# Editing a minibinder against 3-oxoacyl-ACP reductase

The target was a bacterial 3-oxoacyl-ACP reductase.

Target sequence: MTLDGRTALVTGAARGIGLAITERLLRDGCRVALLDRDAEVEAVTKRFGAGTLALVADVTRTEDVERSVQRVVATWGRLDVVVNNAGITGRSYPIWELTDEDWHQVIACDLTSVFLVCRAAIRVMLAAGSGRIINIASIAGKEGNPTLVPYSTAKAGVIGLTKALAKEVATRGIAVNAVAPAVIGTQLLEQMTKETVDLLILSSRPGCAHVGPRPHAAARRNSM

Starting binder sequence: MELLFEIISVYNGIEFVIAVYQDGDKIRYKAYEINQDDPDNDKLIKDSDSLEEIMDTIKEESR

Predicted complex (target, then binder):
Amino acid sequence: MTLDGRTALVTGAARGIGLAITERLLRDGCRVALLDRDAEVEAVTKRFGAGTLALVADVTRTEDVERSVQRVVATWGRLDVVVNNAGITGRSYPIWELTDEDWHQVIACDLTSVFLVCRAAIRVMLAAGSGRIINIASIAGKEGNPTLVPYSTAKAGVIGLTKALAKEVATRGIAVNAVAPAVIGTQLLEQMTKETVDLLILSSRPGCAHVGPRPHAAARRNSM
Amino acid sequence: MELLFEIISVYNGIEFVIAVYQDGDKIRYKAYEINQDDPDNDKLIKDSDSLEEIMDTIKEESR
């Protein structure tokens, strides 16, 4: 099954995991808006041609995020998938050597940005009654990584945000998930099976009523 | 066995984690149900090399 006719917004799309996600979505028939603060995203997007849109934008700025989502909707009439991948690791030091700026940059880029993009996207997805959001977290957000306090904190926040938002929109045809990689770089997508990717981003198929995982509450009693 | 990534999901208000491992030439999945009252005691509900079996178990546990 393909994503024909679906539109996606990928943040941090000029390189790395964001670019690899973009390539996968395009192969599956999705139209993709590539968002990056680096103007190189324009050249990257030209290489793909039809079905792509370059957005030079800073995900830490509300105005840039809202304009980017509106431009996707103005261009293609819909927004079906959002991948929140933009982020930085920040400087690697023990906490007593980190500055306020070290903290603020990572929190803004890795956590605040996810809130801003989710908020803008959810407004569109609620109106449509459908959508998929995938937030790229990290195992560091679960385990903590020495010398990466702001990064670990931000990624833990992304997990919490994902859970809360997923519960808010569960009955609205919208799914929100996080992927917490343990490996670095683009290897993540090479190690995701087609079934896993389909689980995260697949919506309706022609002639099929299934829209994704549907929870059933029967049999959960007292032991939960 | 090497952890590759985890998927954090919510089904019917219940939190689940699917841990995905490289096990030799194969992919292995462990599904956990998160205990909101005691997060240190997450329950392993399925260990399988089939994502379909993982999802069937999650559906059953979230009923």

Nothing here was measured; every structure and every effect on binding was predicted.

## Mutant 1: F5→E/E15→R

F5, on the binder's first strand, lay against target V179, P181, L188 and M192. E15, on the second strand, formed salt bridges with target K163 and K167.

Compared with the starting design, F5→E/E15→R was predicted to reduce affinity greatly, so the start remained the current lead. No reliable bound arrangement emerged. Putting an acid on a hydrophobic patch and an arginine beside lysines could each have been costly, but their effects were not separated.

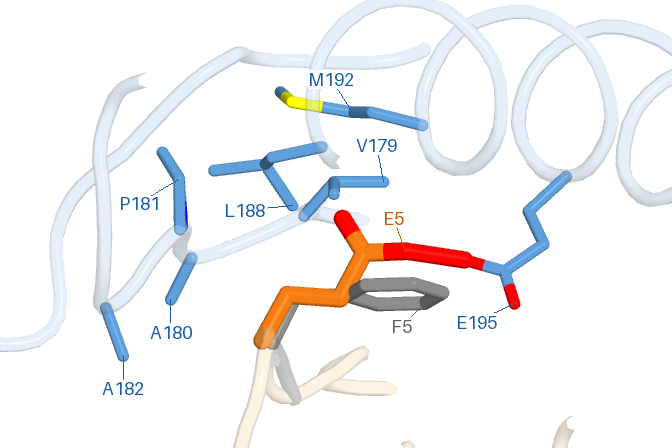
F5→E by target V179, P181, L188 and M192, with the old side chain gray, the new one orange and target residues blue. The close-ups each come from a single predicted structure, whose polar contacts are dashed; the discussion ignores those that don't recur across predictions.

## Mutant 2: E6→A/Y11→W

On the first strand, binder E6 touched target I139, paired with K142 and made a backbone hydrogen bond with A180. Binder Y11 only grazed target L199.

With E6→A/Y11→W, modelled binding held about steady, and the edits were dropped. A6 kept only the backbone bond, which needs no particular side chain, while W11 met target S203. Either the lost contacts mattered little or the tryptophan made up for them.

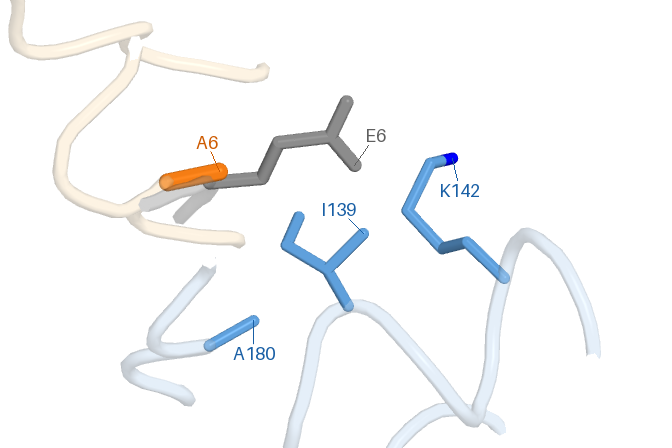
E6→A with target I139, K142 and A180.

## Mutant 3: G13→Q/E61→Y

G13, in a binder loop, scarcely reached target K167. E61, in the binder's helix, had no lasting contact with the target.

G13→Q/E61→Y strengthened predicted binding and became the current lead. Q13 rested against target K167 and hydrogen-bonded to its backbone, while Y61 found no steady partner. The binder also shifted, letting its K59 bond to the backbone of target L202. Glutamine's reach and amide group plausibly helped, although neither edit was tested alone.

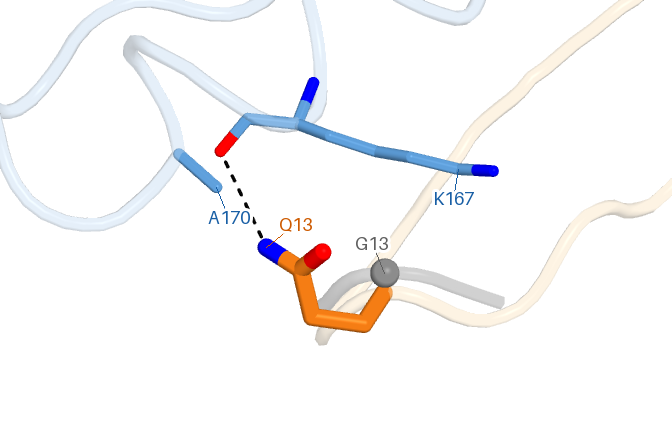
G13→Q near target K167 and A170, with the old binder overlaid on the new pose.

## Mutant 4: F5→A/S9→T

Binder F5 now contacted target V179, P181, L188, Q191, M192 and E195. Farther along the same strand, S9 hydrogen-bonded to target N177.

The prediction for F5→A/S9→T was an improvement, and this mutant became the current lead. A5 touched only target M192, and T9 kept the bond to N177. The binder moved again, bringing its D56 against target C208. A smaller residue may have let the strand settle better, and threonine generally favors strand geometry. Whichever mattered, the ring's broad contacts appeared dispensable.

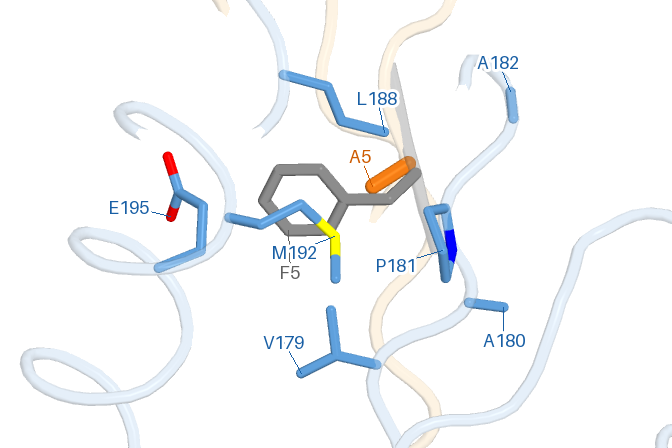
F5→A with target V179, P181, L188, M192 and E195.

## Mutant 5: D37→G/R63→Y

Binder loop residue D37 had no steady target partner. The terminal R63 hydrogen-bonded to the backbones of target C208 and R214.

Relative to the current lead, D37→G/R63→Y was predicted to roughly preserve affinity and was not kept. G37 remained unengaged, and Y63 lost those bonds, merely brushing target H216. The binder's tail therefore seemed to contribute little.

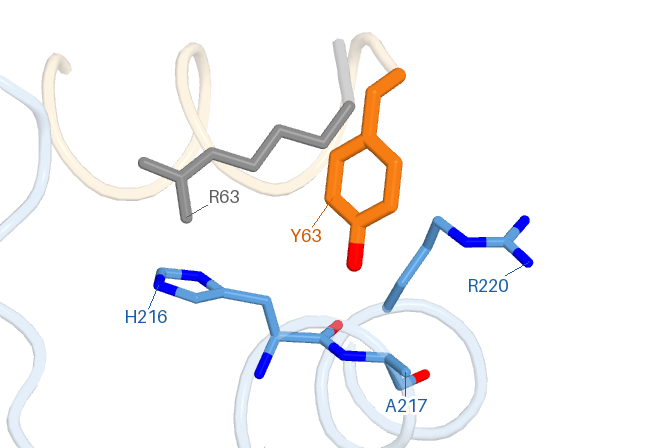
R63→Y near target H216, A217 and R220, with the old binder superimposed on the new pose.

## Mutant 6: K59→R/R63→Q

K59, in the binder's helix, bonded to the backbones of target L202 and R205 and touched G207. Binder R63 held its bonds to target C208 and R214.

When K59→R/R63→Q was tried, computed binding stayed about level, and the current lead stood. R59 retained target L202 and G207, and Q63 retained C208. The bonds to R205 and R214 disappeared, as did binder D56's contact with C208. Both new side chains can donate hydrogen bonds, which probably made them adequate substitutes.

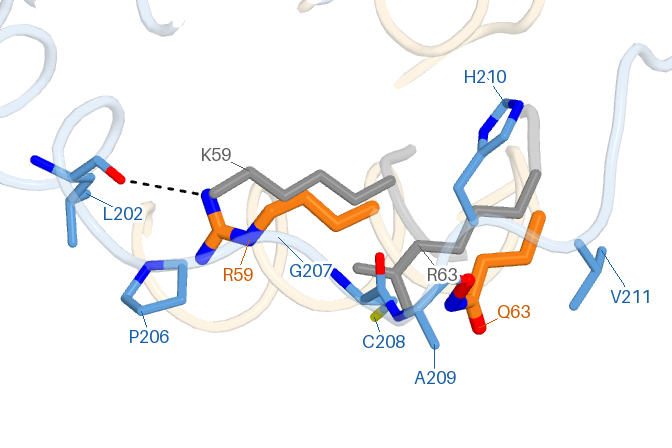
K59→R and R63→Q with target L202, G207 and C208.

## Mutant 7: L4→N/E60→N

On the first strand, binder L4 paired backbones with target A182 and touched Q191. Helix residue E60 lay against target H210 and made a backbone hydrogen bond to R214.

L4→N/E60→N left predicted binding much as it was and was set aside. In a shifted pose, N4 kept the A182 bond and met target L188, while binder N60 and D56 lost their contacts. Position 4 apparently worked mainly through its backbone.

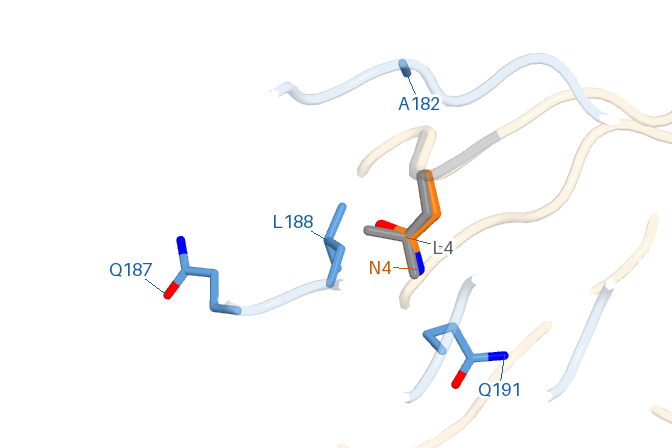
L4→N with target A182, Q187, L188 and Q191.

## Mutant 8: E6→M/V17→W

Binder E6 touched target I139, formed a salt bridge with K142 and paired backbones with A180. V17, on the binder's second strand, grazed K142.

E6→M/V17→W was computed to be a roughly neutral change and was not adopted. The pose moved, and M6 kept everything except the salt bridge, while W17 made no lasting contact. Methionine's long nonpolar chain could presumably lie along I139 and the stem of K142 much as glutamate had.

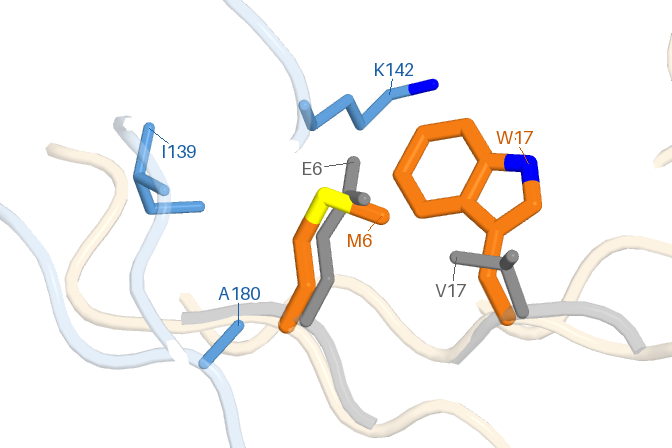
E6→M and V17→W with target I139, K142 and A180.

## Mutant 9: T9→Q/E15→Q

Binder strand residue T9 hydrogen-bonded to target N177, and binder E15 formed salt bridges with target K163 and K167.

Against the current lead, T9→Q/E15→Q was predicted to reduce affinity and was discarded. Q9 touched N177 without bonding to it, and Q15 touched K163 but made no salt bridges. Binder D56 also left target C208. Glutamine has nearly glutamate's shape without its charge, so lost attraction to the lysines was a likely cause, though position 9 may have shared the blame.

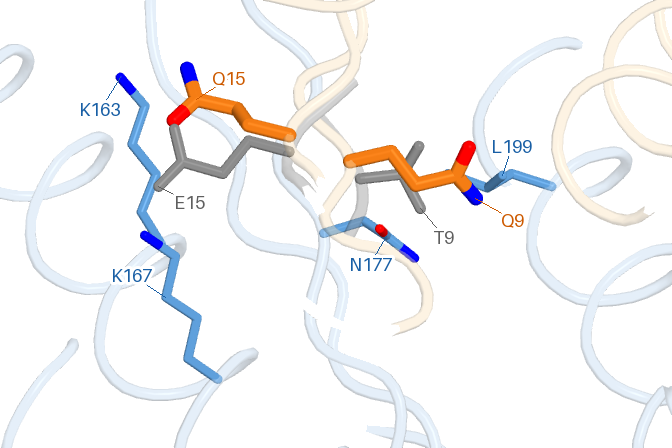
T9→Q and E15→Q with target K163, K167, N177 and L199.

## Mutant 10: L51→R/E52→L

In the binder's helix, L51 and E52 both leaned on target L202. E52 also formed a salt bridge with target R205.

With L51→R/E52→L, modelled binding dropped, and the current lead was retained. R51 paired with target E195 and D198 and touched L199, but came close to the positive K194. L52 had no stable contact. The pose shifted, adding contacts along the first strand but separating binder M55 from target L202, among other losses. The new salt bridges probably could not repay the disturbed hydrophobic packing and the lost bridge to R205.

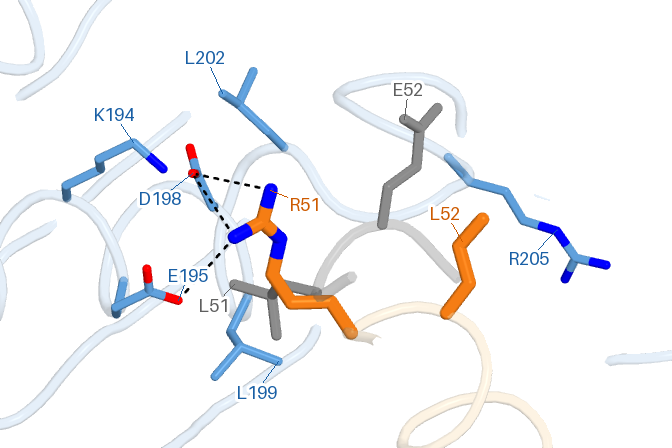
L51→R and E52→L with target K194, E195, D198, L199, L202 and R205.

## Mutant 11: Q13→M/R63→Q

Binder loop residue Q13 lay against target K167 and bonded to its backbone. Binder R63 bonded to target C208 and R214.

Q13→M/R63→Q left expected binding essentially unchanged and was not carried forward. M13 still touched K167 but lost the hydrogen bond, Q63 only skimmed target R220, and binder D56 parted from C208. This suggested that resting against K167 might be enough at position 13.

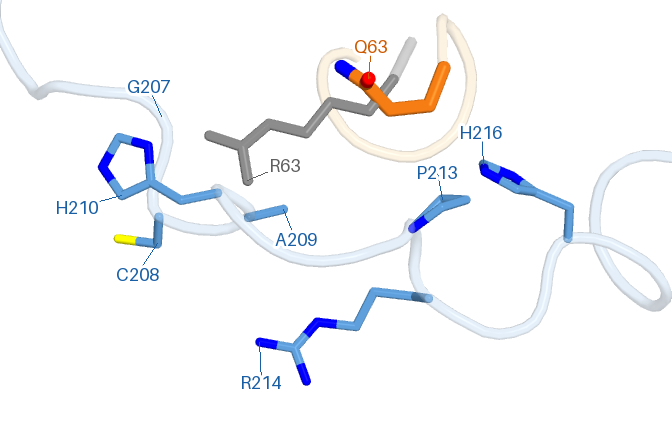
R63→Q with target C208, H210, R214 and H216.

## Mutant 12: E33→R/E60→I

E33, on the binder's third strand, made no persistent target contact. Binder E60 engaged target H210 and R214.

The prediction for E33→R/E60→I was about neutral, leaving the current lead in place. Neither new residue held on to the target, and binder D56 lost target C208. As with E60→N, the contacts near the end of the helix appeared expendable.

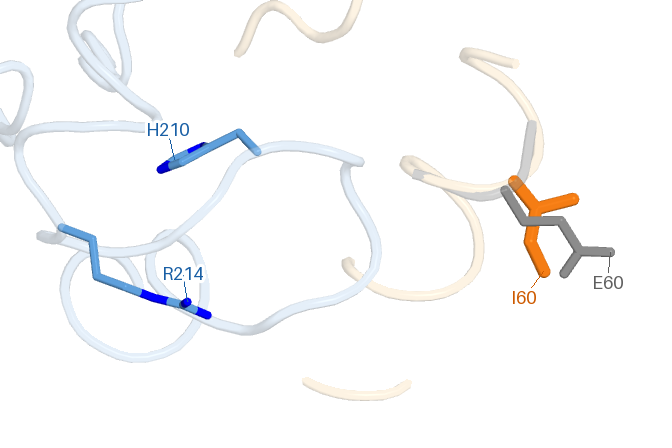
E60→I with target H210 and R214.

## Mutant 13: V17→E/D42→R

Binder V17 made only glancing contact with target K142 from the second strand. D42, in a binder loop, had no regular target partner.

V17→E/D42→R was predicted to enhance affinity over the current lead and replaced it. E17 formed a salt bridge with K142, while R42 placed a positive charge near that same lysine. The salt bridge was the likelier benefit, since like charges repel, but no mutant isolated it.

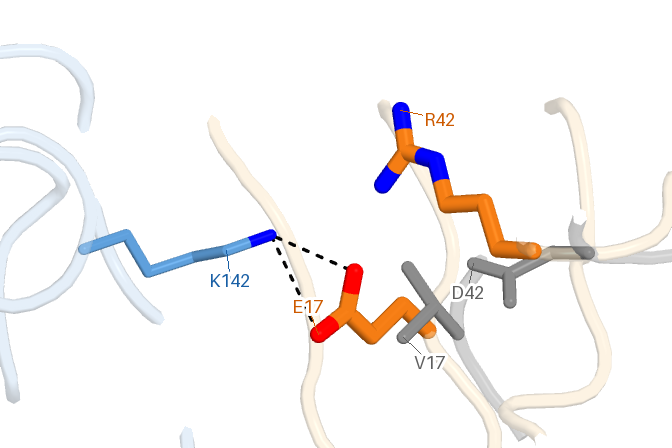
V17→E and D42→R with target K142.

## Mutant 14: D56→S/K59→R

In the current lead's helix, D56 no longer had a steady target contact, and K59 bonded to the backbone of target L202.

When D56→S/K59→R was tried, modelled binding held about steady, so neither edit was kept. S56 stayed unengaged. R59 retained the L202 bond, added one to the backbone of target R205, and lay against R205 and P206. These extra contacts did not explain the flat result.

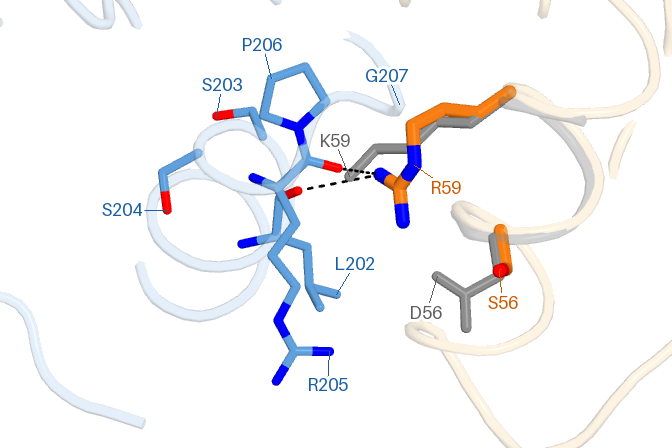
D56→S and K59→R with target L202, R205 and P206.

## Mutant 15: E15→D/A31→G

Binder E15 lay against target K163 and K167 and formed salt bridges with both. A31, on the binder's third strand, had no sustained target contact.

E15→D/A31→G left predicted binding about the same and was dropped. D15 touched K163 but paired only with K167, and G31 gained no partner. A shorter acid seemed sufficient, probably because it kept a negative charge beside the lysines.

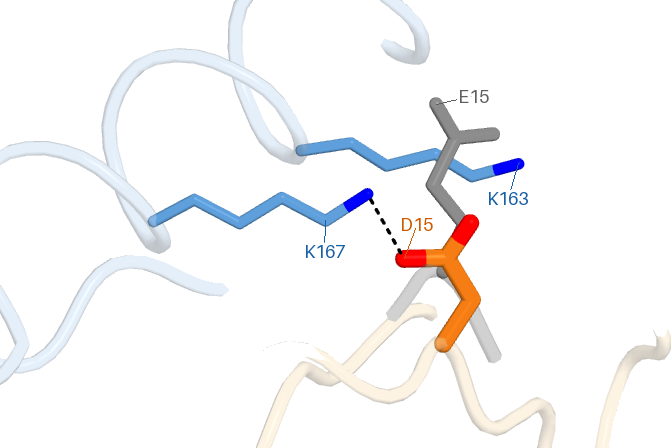
E15→D with target K163 and K167.

## Mutant 16: E15→D/S62→A

Binder E15, the partner of target K163 and K167, was shortened again. The accompanying edit was at S62, a binder helix residue without a stable target contact.

E15→D/S62→A was computed to be another near-neutral change, and the current lead stayed. D15 again touched K163 and paired with K167, while A62 just reached target R214. The repeat supported the inference that charge mattered more than length at position 15.

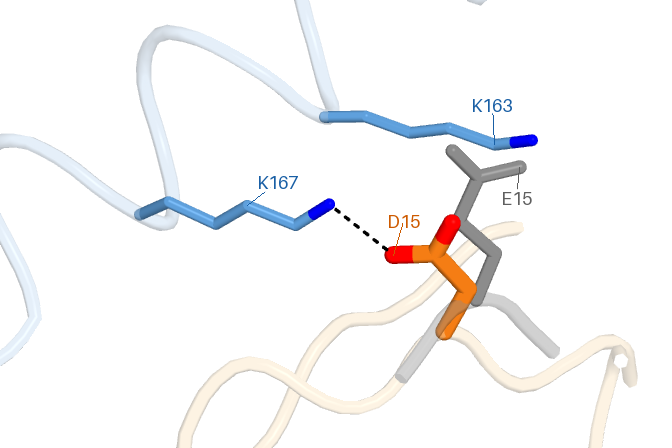
E15→D beside target K163 and K167.

## The final design

Mutant 13 was the best overall, with predicted binding far better than the start's and a confidently modelled interface. It carried F5→A/S9→T/G13→Q/V17→E/D42→R/E61→Y.

Final binder sequence: MELLAEIITVYNQIEFEIAVYQDGDKIRYKAYEINQDDPDNRKLIKDSDSLEEIMDTIKEYSR

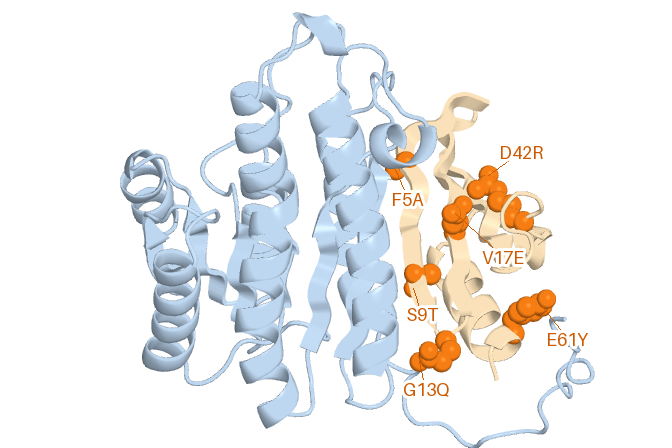
The final complex, with the target pale blue, the binder pale orange and side chains that differ from the start as orange spheres.

## What this target wanted from a binder

The predictions favored a binder strand paired with the target's backbone, joining binder positions 4, 6 and 8 to target A182, A180 and A178. Positions 4 and 6 tolerated other side chains while those bonds survived. A small alanine at 5 and a hydrogen-bonding threonine at 9 were favored together. Binder L3, I8 and V10 supplied nonpolar contacts around target I139, I159 and A166, although they were never edited.

Beside the target's lysines, the predictions favored acids: glutamate or aspartate at binder position 15 for K163 and K167, and probably glutamate at 17 for K142. At 13, either glutamine or methionine reached target K167. In the helix, the favored design kept hydrophobic L51 and M55, along with E52, against target L202, and either lysine or arginine at 59 could bond to that residue's backbone. Contacts from binder positions 60 and 63 seemed optional.

The changes to avoid, each inferred from paired edits, were neutralizing or reversing the charge at 15, placing an acid at 5, losing the hydrogen bond at 9, and trading the helix's hold on L202 for new salt bridges.